Substitutions in a nanobody directed at ribosomal protein uL22

A lysine, with its long hydrocarbon stem and positively charged tip, projects from a helix of uL22, a protein of the bacterial large ribosomal subunit. That helix and the loops nearby formed the target site for the nanobody (VHH) followed here. All structures and outcomes below are a model's predictions, plausible but never checked by measurement.

Target sequence: MESTAHLRHLRMSPRKLSLVAALIRGKPVEAALNILKFTPRAAARPVEKLIKSAVANATDLSKGQVDVDTLYVKTISVDQAATQRRFMPRAMGRATPIQKKSAHVHVVLAEAKK

Starting nanobody: QVQLVETGGGLVQPGGSLRLSCTASGFTLRTYFMNWVRQAPGKGLEWLSLIMPFFDAASYADSVKGRFTISRDNAKNTLYLQMNSLQPDDTAVYFCARNAGGPFNFEDDEPDHWGQGTQVTVSS

Computed backbone of the complex, before any changes:
Amino acid sequence: MESTAHLRHLRMSPRKLSLVAALIRGKPVEAALNILKFTPRAAARPVEKLIKSAVANATDLSKGQVDVDTLYVKTISVDQAATQRRFMPRAMGRATPIQKKSAHVHVVLAEAKK
Amino acid sequence: QVQLVETGGGLVQPGGSLRLSCTASGFTLRTYFMNWVRQAPGKGLEWLSLIMPFFDAASYADSVKGRFTISRDNAKNTLYLQMNSLQPDDTAVYFCARNAGGPFNFEDDEPDHWGQGTQVTVSS
Repeated sequence: MESTAHLRHLRMSPRKLSLVAALIRGKPVEAALNILKFTPRAAARPVEKLIKSAVANATDLSKGQVDVDTLYVKTISVDQAATQRRFMPRAMGRATPIQKKSAHVHVVLAEAKK
Repeated sequence: QVQLVETGGGLVQPGGSLRLSCTASGFTLRTYFMNWVRQAPGKGLEWLSLIMPFFDAASYADSVKGRFTISRDNAKNTLYLQMNSLQPDDTAVYFCARNAGGPFNFEDDEPDHWGQGTQVTVSS
């Protein structure tokens, strides 16, 4: 069985989120959540919540029958909502957010086979 | 007092290698997303690589993937770019840059501090 969860229009850099995705891709859910626990604070929080949402969905789909210890991150993908290649190094002594990128994150959990 | 200082540039033959260094002061380098960016003569800025805070996960632009490696030495508060198989198209000023928004920031992609850059020239 497989469960999914999505984050849409997350106002975070797709490039940075892809690094987090790479850390947890293919890992058992417990291992993925442990890795995210060592990633500080708000930086990893949305991905942690996404994984927990997919676990809850798996429990719902299986009517409580799924063994959470058998779930692993089969797929995690990050899609970019906007395209930008240019850096604008306007160093006027203040950091001005010029453009904020958004990301869509999709996760698929599956049961590991024994 | 945030400061980034790049070193290690120079003249190299095609196919050669260089390692660039970026020494940071005024902040703890491993707590920030850090970048390497270059600017070729007459061209805009080209992002090359990003390294994740705390972990060693890194990403690369397609143009340098497999040839360039970003790394850091937390004890020396120094970022590195190992450049292999250099070609004339790699000629540029290379900058290291710290992403804005504070430690572990996932929202901003824009750098808030840049080094002065180091020139890399690849020619015979």

Residues are numbered sequentially along each chain, without an antibody numbering scheme. Each variant was made from the best design so far, called the current lead.

The first variant changed M to F at position 52, in the binder's CDR2. The starting design could not be placed reliably on the target, so the methionine had no known partners. One would expect this variant to bind more weakly than the starting design. Its placement was also uncertain, leaving no contacts to explain the result, and methionine stayed.

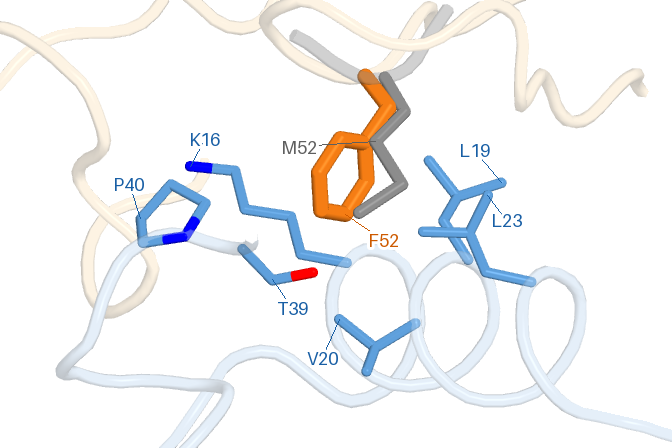
The M to F substitution at position 52, with the old side chain gray, the new one orange, and target residues including L19, V20 and L23 blue. Each close-up shows one of several predicted models, with close polar atoms joined by dashes; only those that persist from model to model count as bonds in the text.

Next came N to D at position 99, in CDR3, where the asparagine's contacts were likewise unknown. The predicted effect was affinity-enhancing. The nanobody now took up a well-defined position, with its D99 forming a salt bridge to target K16. Aspartate is about the size of asparagine, so the added negative charge probably supplied the anchor. This variant became the current lead.

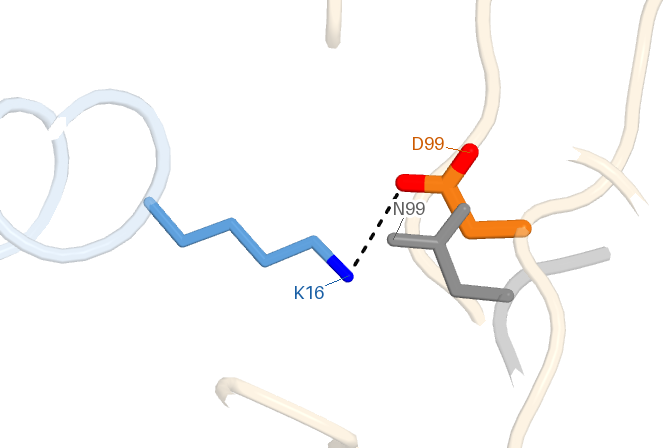
The N to D substitution at position 99, with target K16.

Two CDR3 substitutions followed, F to I at position 106 and D to N at position 108. Binder F106 lay against target K16, V20 and A43 and shared a backbone hydrogen bond with S13, while binder D108 had a backbone hydrogen bond to K16. So, this variant versus the current lead: they were predicted to bind about the same. Both hydrogen bonds survived, and the isoleucine met target M12, K16, L17 and A43. Elsewhere, packing was gained at target V20 and T39 and reduced at L19 and L23. These shifts may have balanced out, and neither substitution was kept.

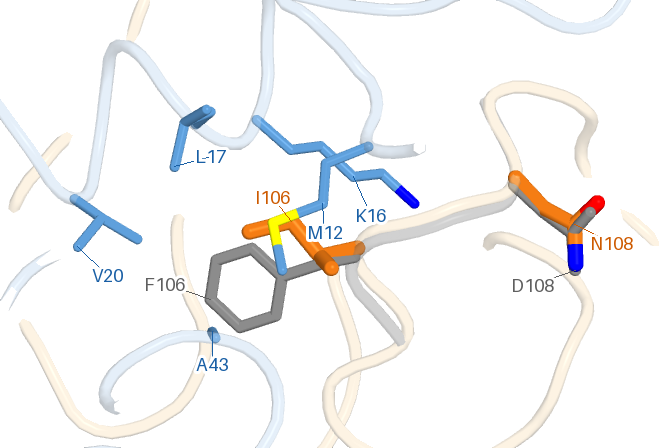
F to I at position 106 and D to N at position 108, with target M12, K16, L17, V20 and A43.

Another variant combined N to P at position 35, in CDR1, with F to I at position 104, in CDR3. The asparagine had no lasting target contact, and the phenylalanine rested on target P40. One would expect weaker binding than with the current lead. The model could no longer settle on a placement. Proline may have disturbed the nanobody's backbone, or isoleucine may have covered P40 less well. Both were dropped.

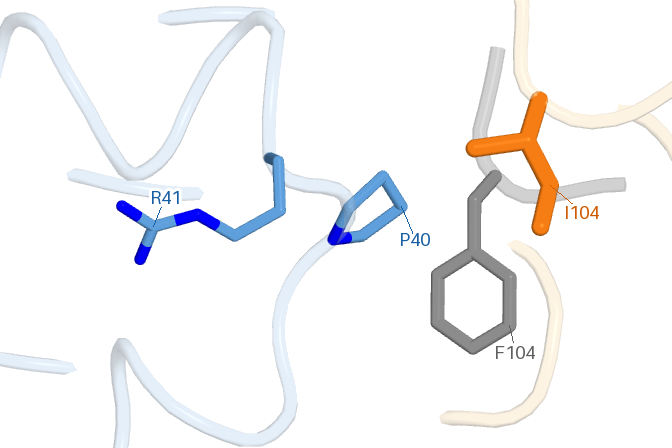
The F to I substitution at position 104, with target P40 and R41.

In CDR2, F to K at position 55 was paired with S to Y at position 59. The phenylalanine leaned on target L23, while the serine only grazed R15 and L19. The pair was predicted to be affinity-reducing and was set aside. No dependable arrangement emerged. A charge beside leucine could be unfavorable, but so could the tyrosine's bulk.

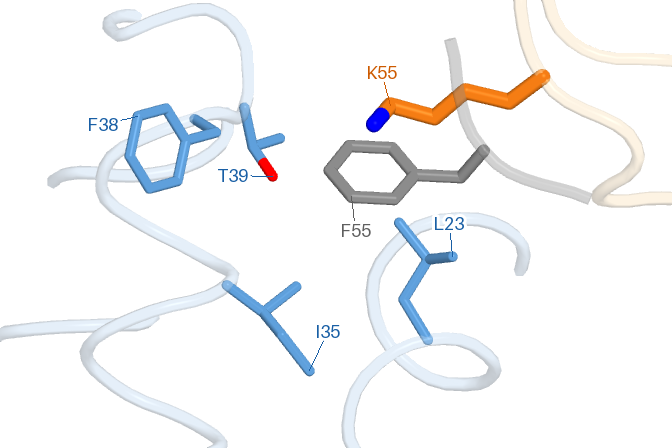
The F to K substitution at position 55, with target L23, I35, F38 and T39.

P to L at position 103 replaced a CDR3 proline that had no consistent partner on the target. Against the current lead, then, the variant bound more weakly in the model. Its position became uncertain, so contacts offered no explanation, and the current lead stood.

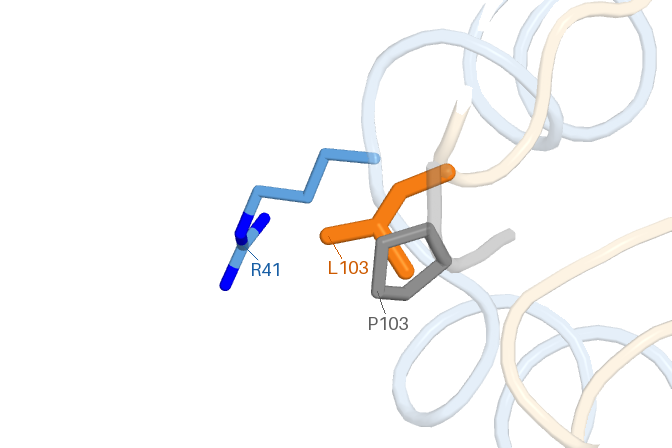
The P to L substitution at position 103, with target R41.

The next variant carried F to T at position 55 and A to K at position 57. Both old residues touched target L23, and the alanine also touched L19. One would expect it to bind less tightly than the current lead. It had no reliable placement and was discarded. A smaller polar residue and a long charged one plausibly suited these leucines poorly, although their effects could not be separated.

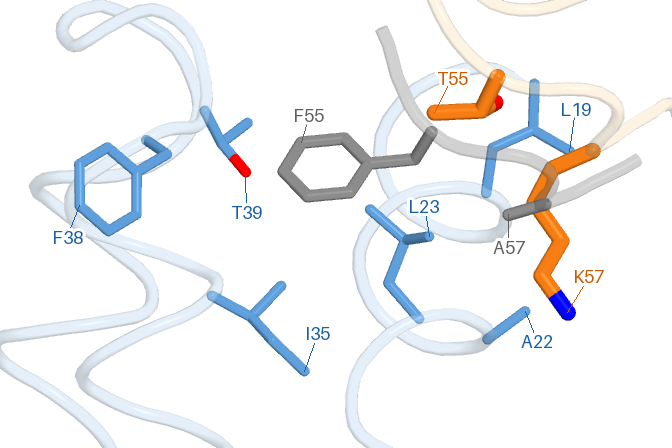
A to K at position 57 and F to T at position 55, with target residues including L19, A22 and L23.

M to Y at position 52 replaced a methionine that, in the current lead, nestled against target L19 and L23. The computed effect was strongly affinity-reducing. The complex lost its defined arrangement, and methionine was retained. Since phenylalanine had also fared worse here, this spot probably accommodated a flexible chain better than a rigid ring.

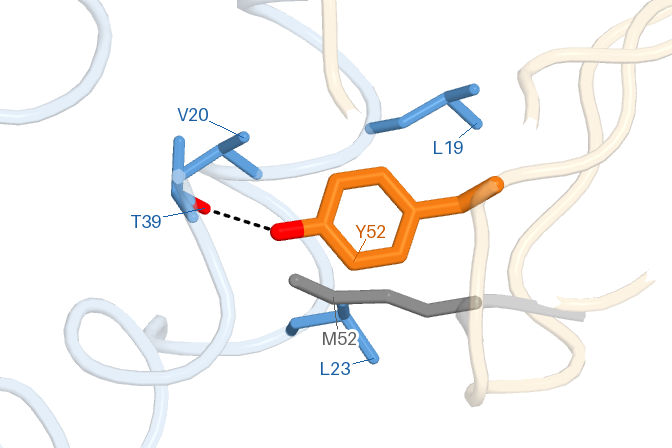
The M to Y substitution at position 52, with target L19, V20, L23 and T39.

F to D at position 55 then came with D to G at position 109, in CDR3. The phenylalanine contacted target L23, and the aspartate hydrogen-bonded to S13. So, compared with the current lead, the variant was predicted to bind more weakly. Binder D55 still reached L23, but G109 made a backbone hydrogen bond to target R85 instead. Nearby, binder D108 traded its bond to target K16 for a salt bridge with K101, and binder F33 left target L19. Either the rearranged loop or a charge against leucine could have been responsible, and neither change was kept.

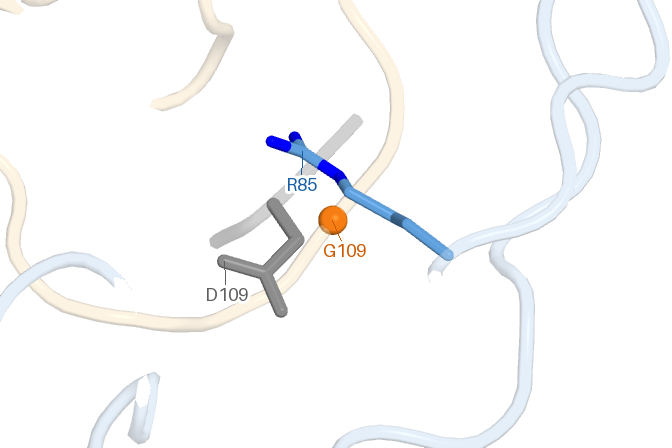
The D to G substitution at position 109, with target R85 and the old binder laid onto the new pose.

A to V at position 57 enlarged the small CDR2 residue beside target L19 and L23. One would expect this variant to bind more tightly than the current lead. The valine sat against L19, with no steady contact to L23, so the contacts alone did not explain the gain. Its extra methyl groups may have covered the leucine more snugly. The variant became the current lead.

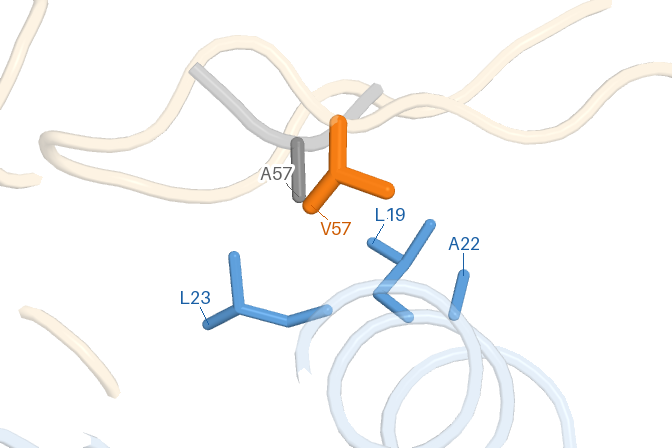
The A to V substitution at position 57, with target L19, A22 and L23.

S to V at position 59 was then combined with P to F at position 103. The serine merely brushed target R15 and L19, and the proline still lacked a partner. Together they were predicted to enhance affinity. Binder V59 packed against target S18 and L19, and F103 against target P40. Binder V57 also reached target A22, while F106 lost touch with target T39. Added nonpolar contact at either patch could explain the improvement, with the ring perhaps fitting where leucine had not. Both substitutions were carried forward.

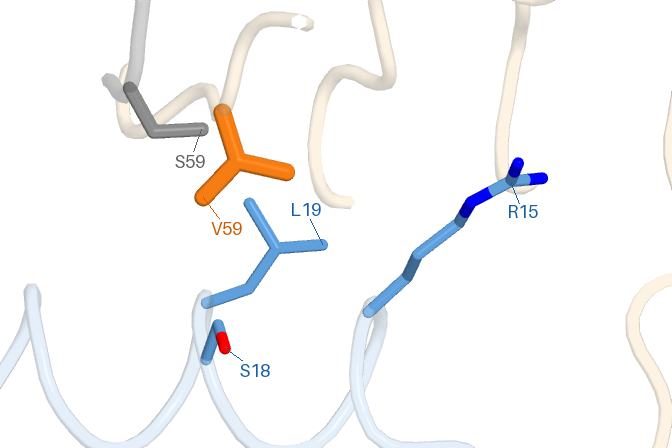
The S to V substitution at position 59, with target R15, S18 and L19.

E to I at position 110 altered a CDR3 glutamate that lay against target I98. So, the variant versus the current lead: their modelled binding was about equal. Isoleucine made no persistent contact, suggesting that the one with I98 had contributed little. Glutamate stayed.

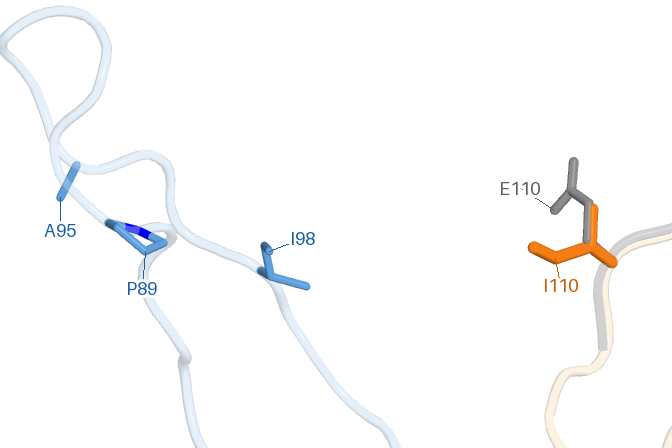
The E to I substitution at position 110, with target P89, A95 and I98.

The next pair was F to I at position 33, in CDR1, and E to R at position 107, in CDR3. The phenylalanine covered target K16 and L19, while the glutamate skimmed R11, M12, S13, K100 and K101. One would expect far weaker binding than with the current lead. The variant could not be placed with confidence and was dropped. Losing the ring may have loosened the packing, and arginine may have been repelled by its basic surroundings.

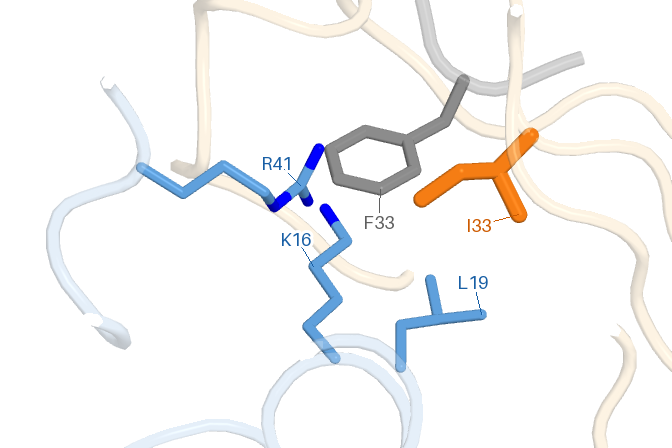
The F to I substitution at position 33, with target K16, L19 and R41.

L to D at position 50, in CDR2, accompanied D to Q at position 109. The leucine pressed against target R15, K16 and L19, and the aspartate had a hydrogen bond to S13 and a salt bridge with K101. The prediction was a large reduction in affinity. No clear placement remained, and the pair was rejected. Despite the positive charges nearby, burying aspartate at position 50 may have been costly, as may removing the charge at 109.

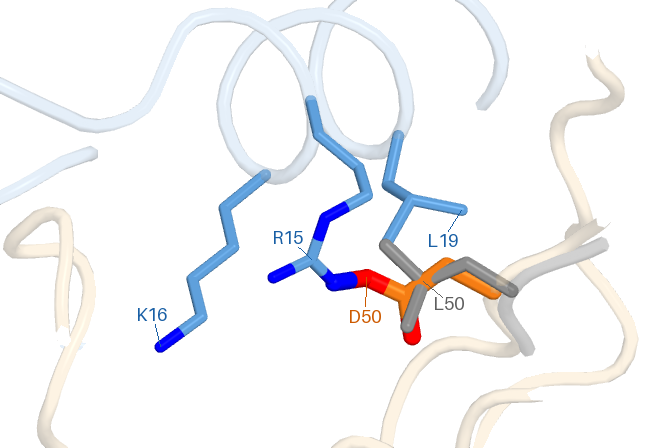
The L to D substitution at position 50, with target R15, K16 and L19.

L to F at position 50 changed that leucine alone, at its contact with target R15, K16 and L19. Set against the current lead, the variant was computed to bind far more weakly. It too lacked a trustworthy placement. Phenylalanine is also hydrophobic, so size or shape was the likely problem, and leucine was retained.

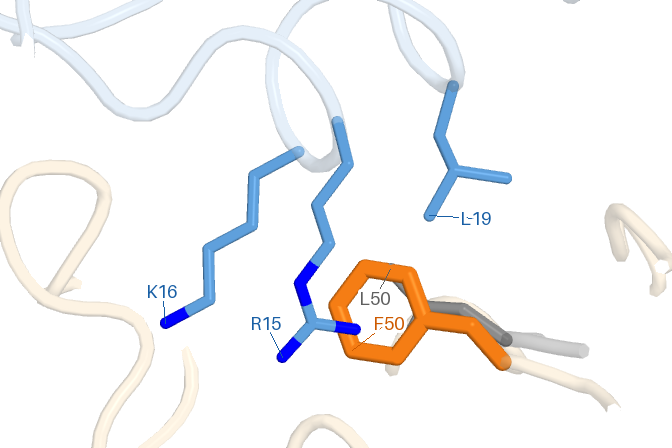
The L to F substitution at position 50, with target R15, K16 and L19.

F to G at position 54, in CDR2, was joined by F to P at position 103. Binder F54 had no stable target contact, whereas F103 rested on target P40. One would expect this variant to bind much more weakly than the current lead. Neither new residue engaged the target. Binder V57 lost target A22, and V59 shifted from target S18 to R15. Beyond the missing ring at P40, glycine may have loosened CDR2. The current lead was unchanged.

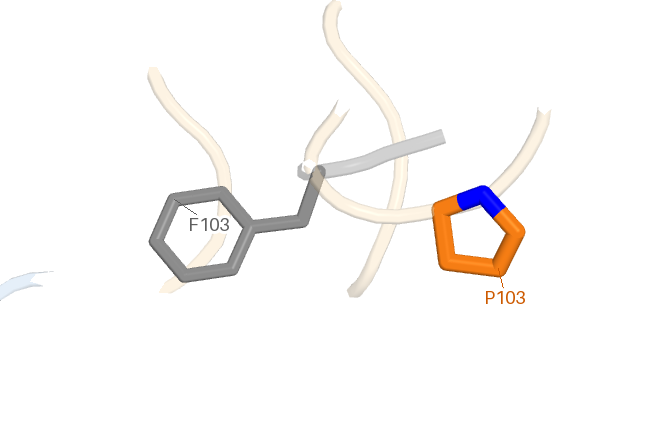
The F to P substitution at position 103, with the old binder laid onto the new pose and no target residue close enough to draw.

F to P at position 103 also appeared with D to S at position 108. The old residues provided packing on target P40 and a backbone hydrogen bond to K16, respectively. The modelled effect was affinity-reducing. Serine preserved the hydrogen bond, but proline made no steady contact, and binder D109 lost its salt bridge with target K101. Both variants that restored proline had fared worse, which suggested that the ring mattered, though neither isolated it. This pair was also dropped.

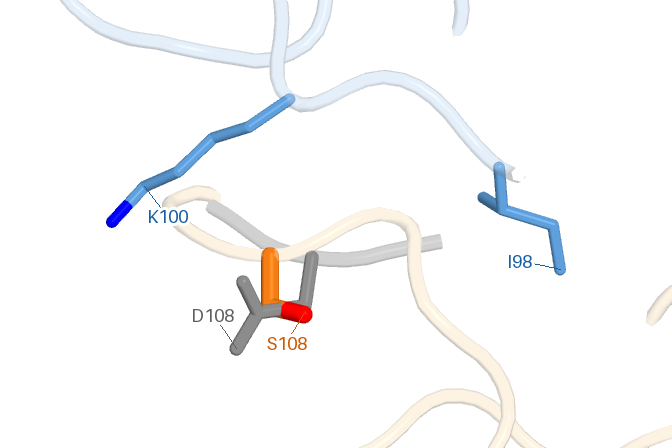
The D to S substitution at position 108, with target I98 and K100.

D to E at position 99 was paired with E to Y at position 107. The aspartate held the salt bridge to target K16, and the glutamate only lightly touched the loops around M12 and K100. So, this variant versus the current lead: the variant was predicted to bind more tightly. Binder E99 kept the salt bridge and also packed against K16. Binder Y107 lay on target M12 and A42, with backbone hydrogen bonds to R11 and S13, while binder D108 gained a salt bridge with R11. The longer acid, the better-seated loop or both may have helped, and both substitutions were kept.

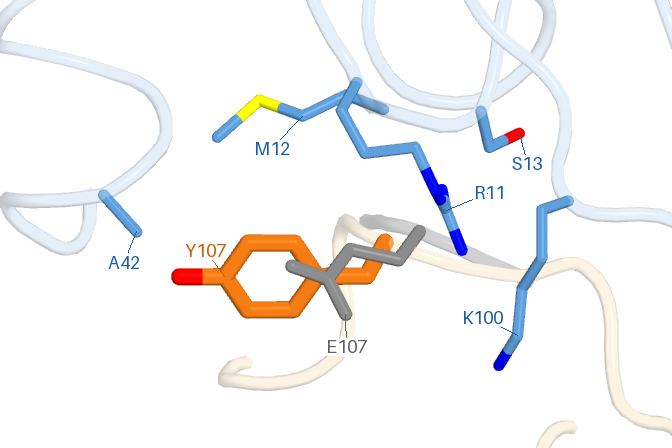
The E to Y substitution at position 107, with target R11, M12, S13, A42 and K100.

That variant was the best overall, with a confidently modelled interface and far better predicted binding than the start. It differed from the starting nanobody by V57, V59, E99, F103 and Y107.

Final nanobody: QVQLVETGGGLVQPGGSLRLSCTASGFTLRTYFMNWVRQAPGKGLEWLSLIMPFFDVAVYADSVKGRFTISRDNAKNTLYLQMNSLQPDDTAVYFCAREAGGFFNFYDDEPDHWGQGTQVTVSS

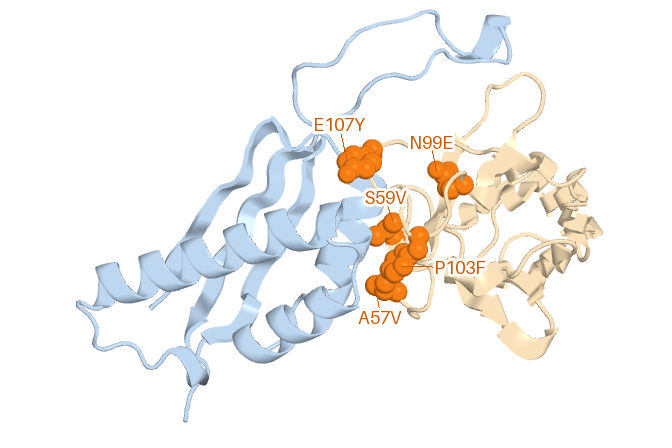
The whole final complex, with the target pale blue, the binder pale orange and the side chains that differ from the start as orange spheres.

The predictions favored a binder that engaged target K16 in several ways: an acid at position 99 to meet its charge, and F33, L50 and F106 to pack around it. Along the same helix, target L19, A22 and L23 suited a nonpolar CDR2 face, with methionine at 52, phenylalanine at 55 and valines at 57 and 59. Framework W47 of the binder rested on target R15.

In CDR3, the favored design placed aromatic rings at 103 and 104 against target P40, a hydrophobic residue at 106, and tyrosine at 107 against target M12 and A42. Backbone hydrogen bonds tied this loop to target S13, while binder aspartates at 108 and 109 met target R11 and S13.

The predictions argued most directly against aromatic rings at binder positions 50 and 52, and against leucine at 103. With less certainty, because the changes came in pairs, they also discouraged charges in the nonpolar CDR2 face, arginine at 107, proline at 35, glycine at 54 or 109, and removal of the rings at 33, 103 and 104.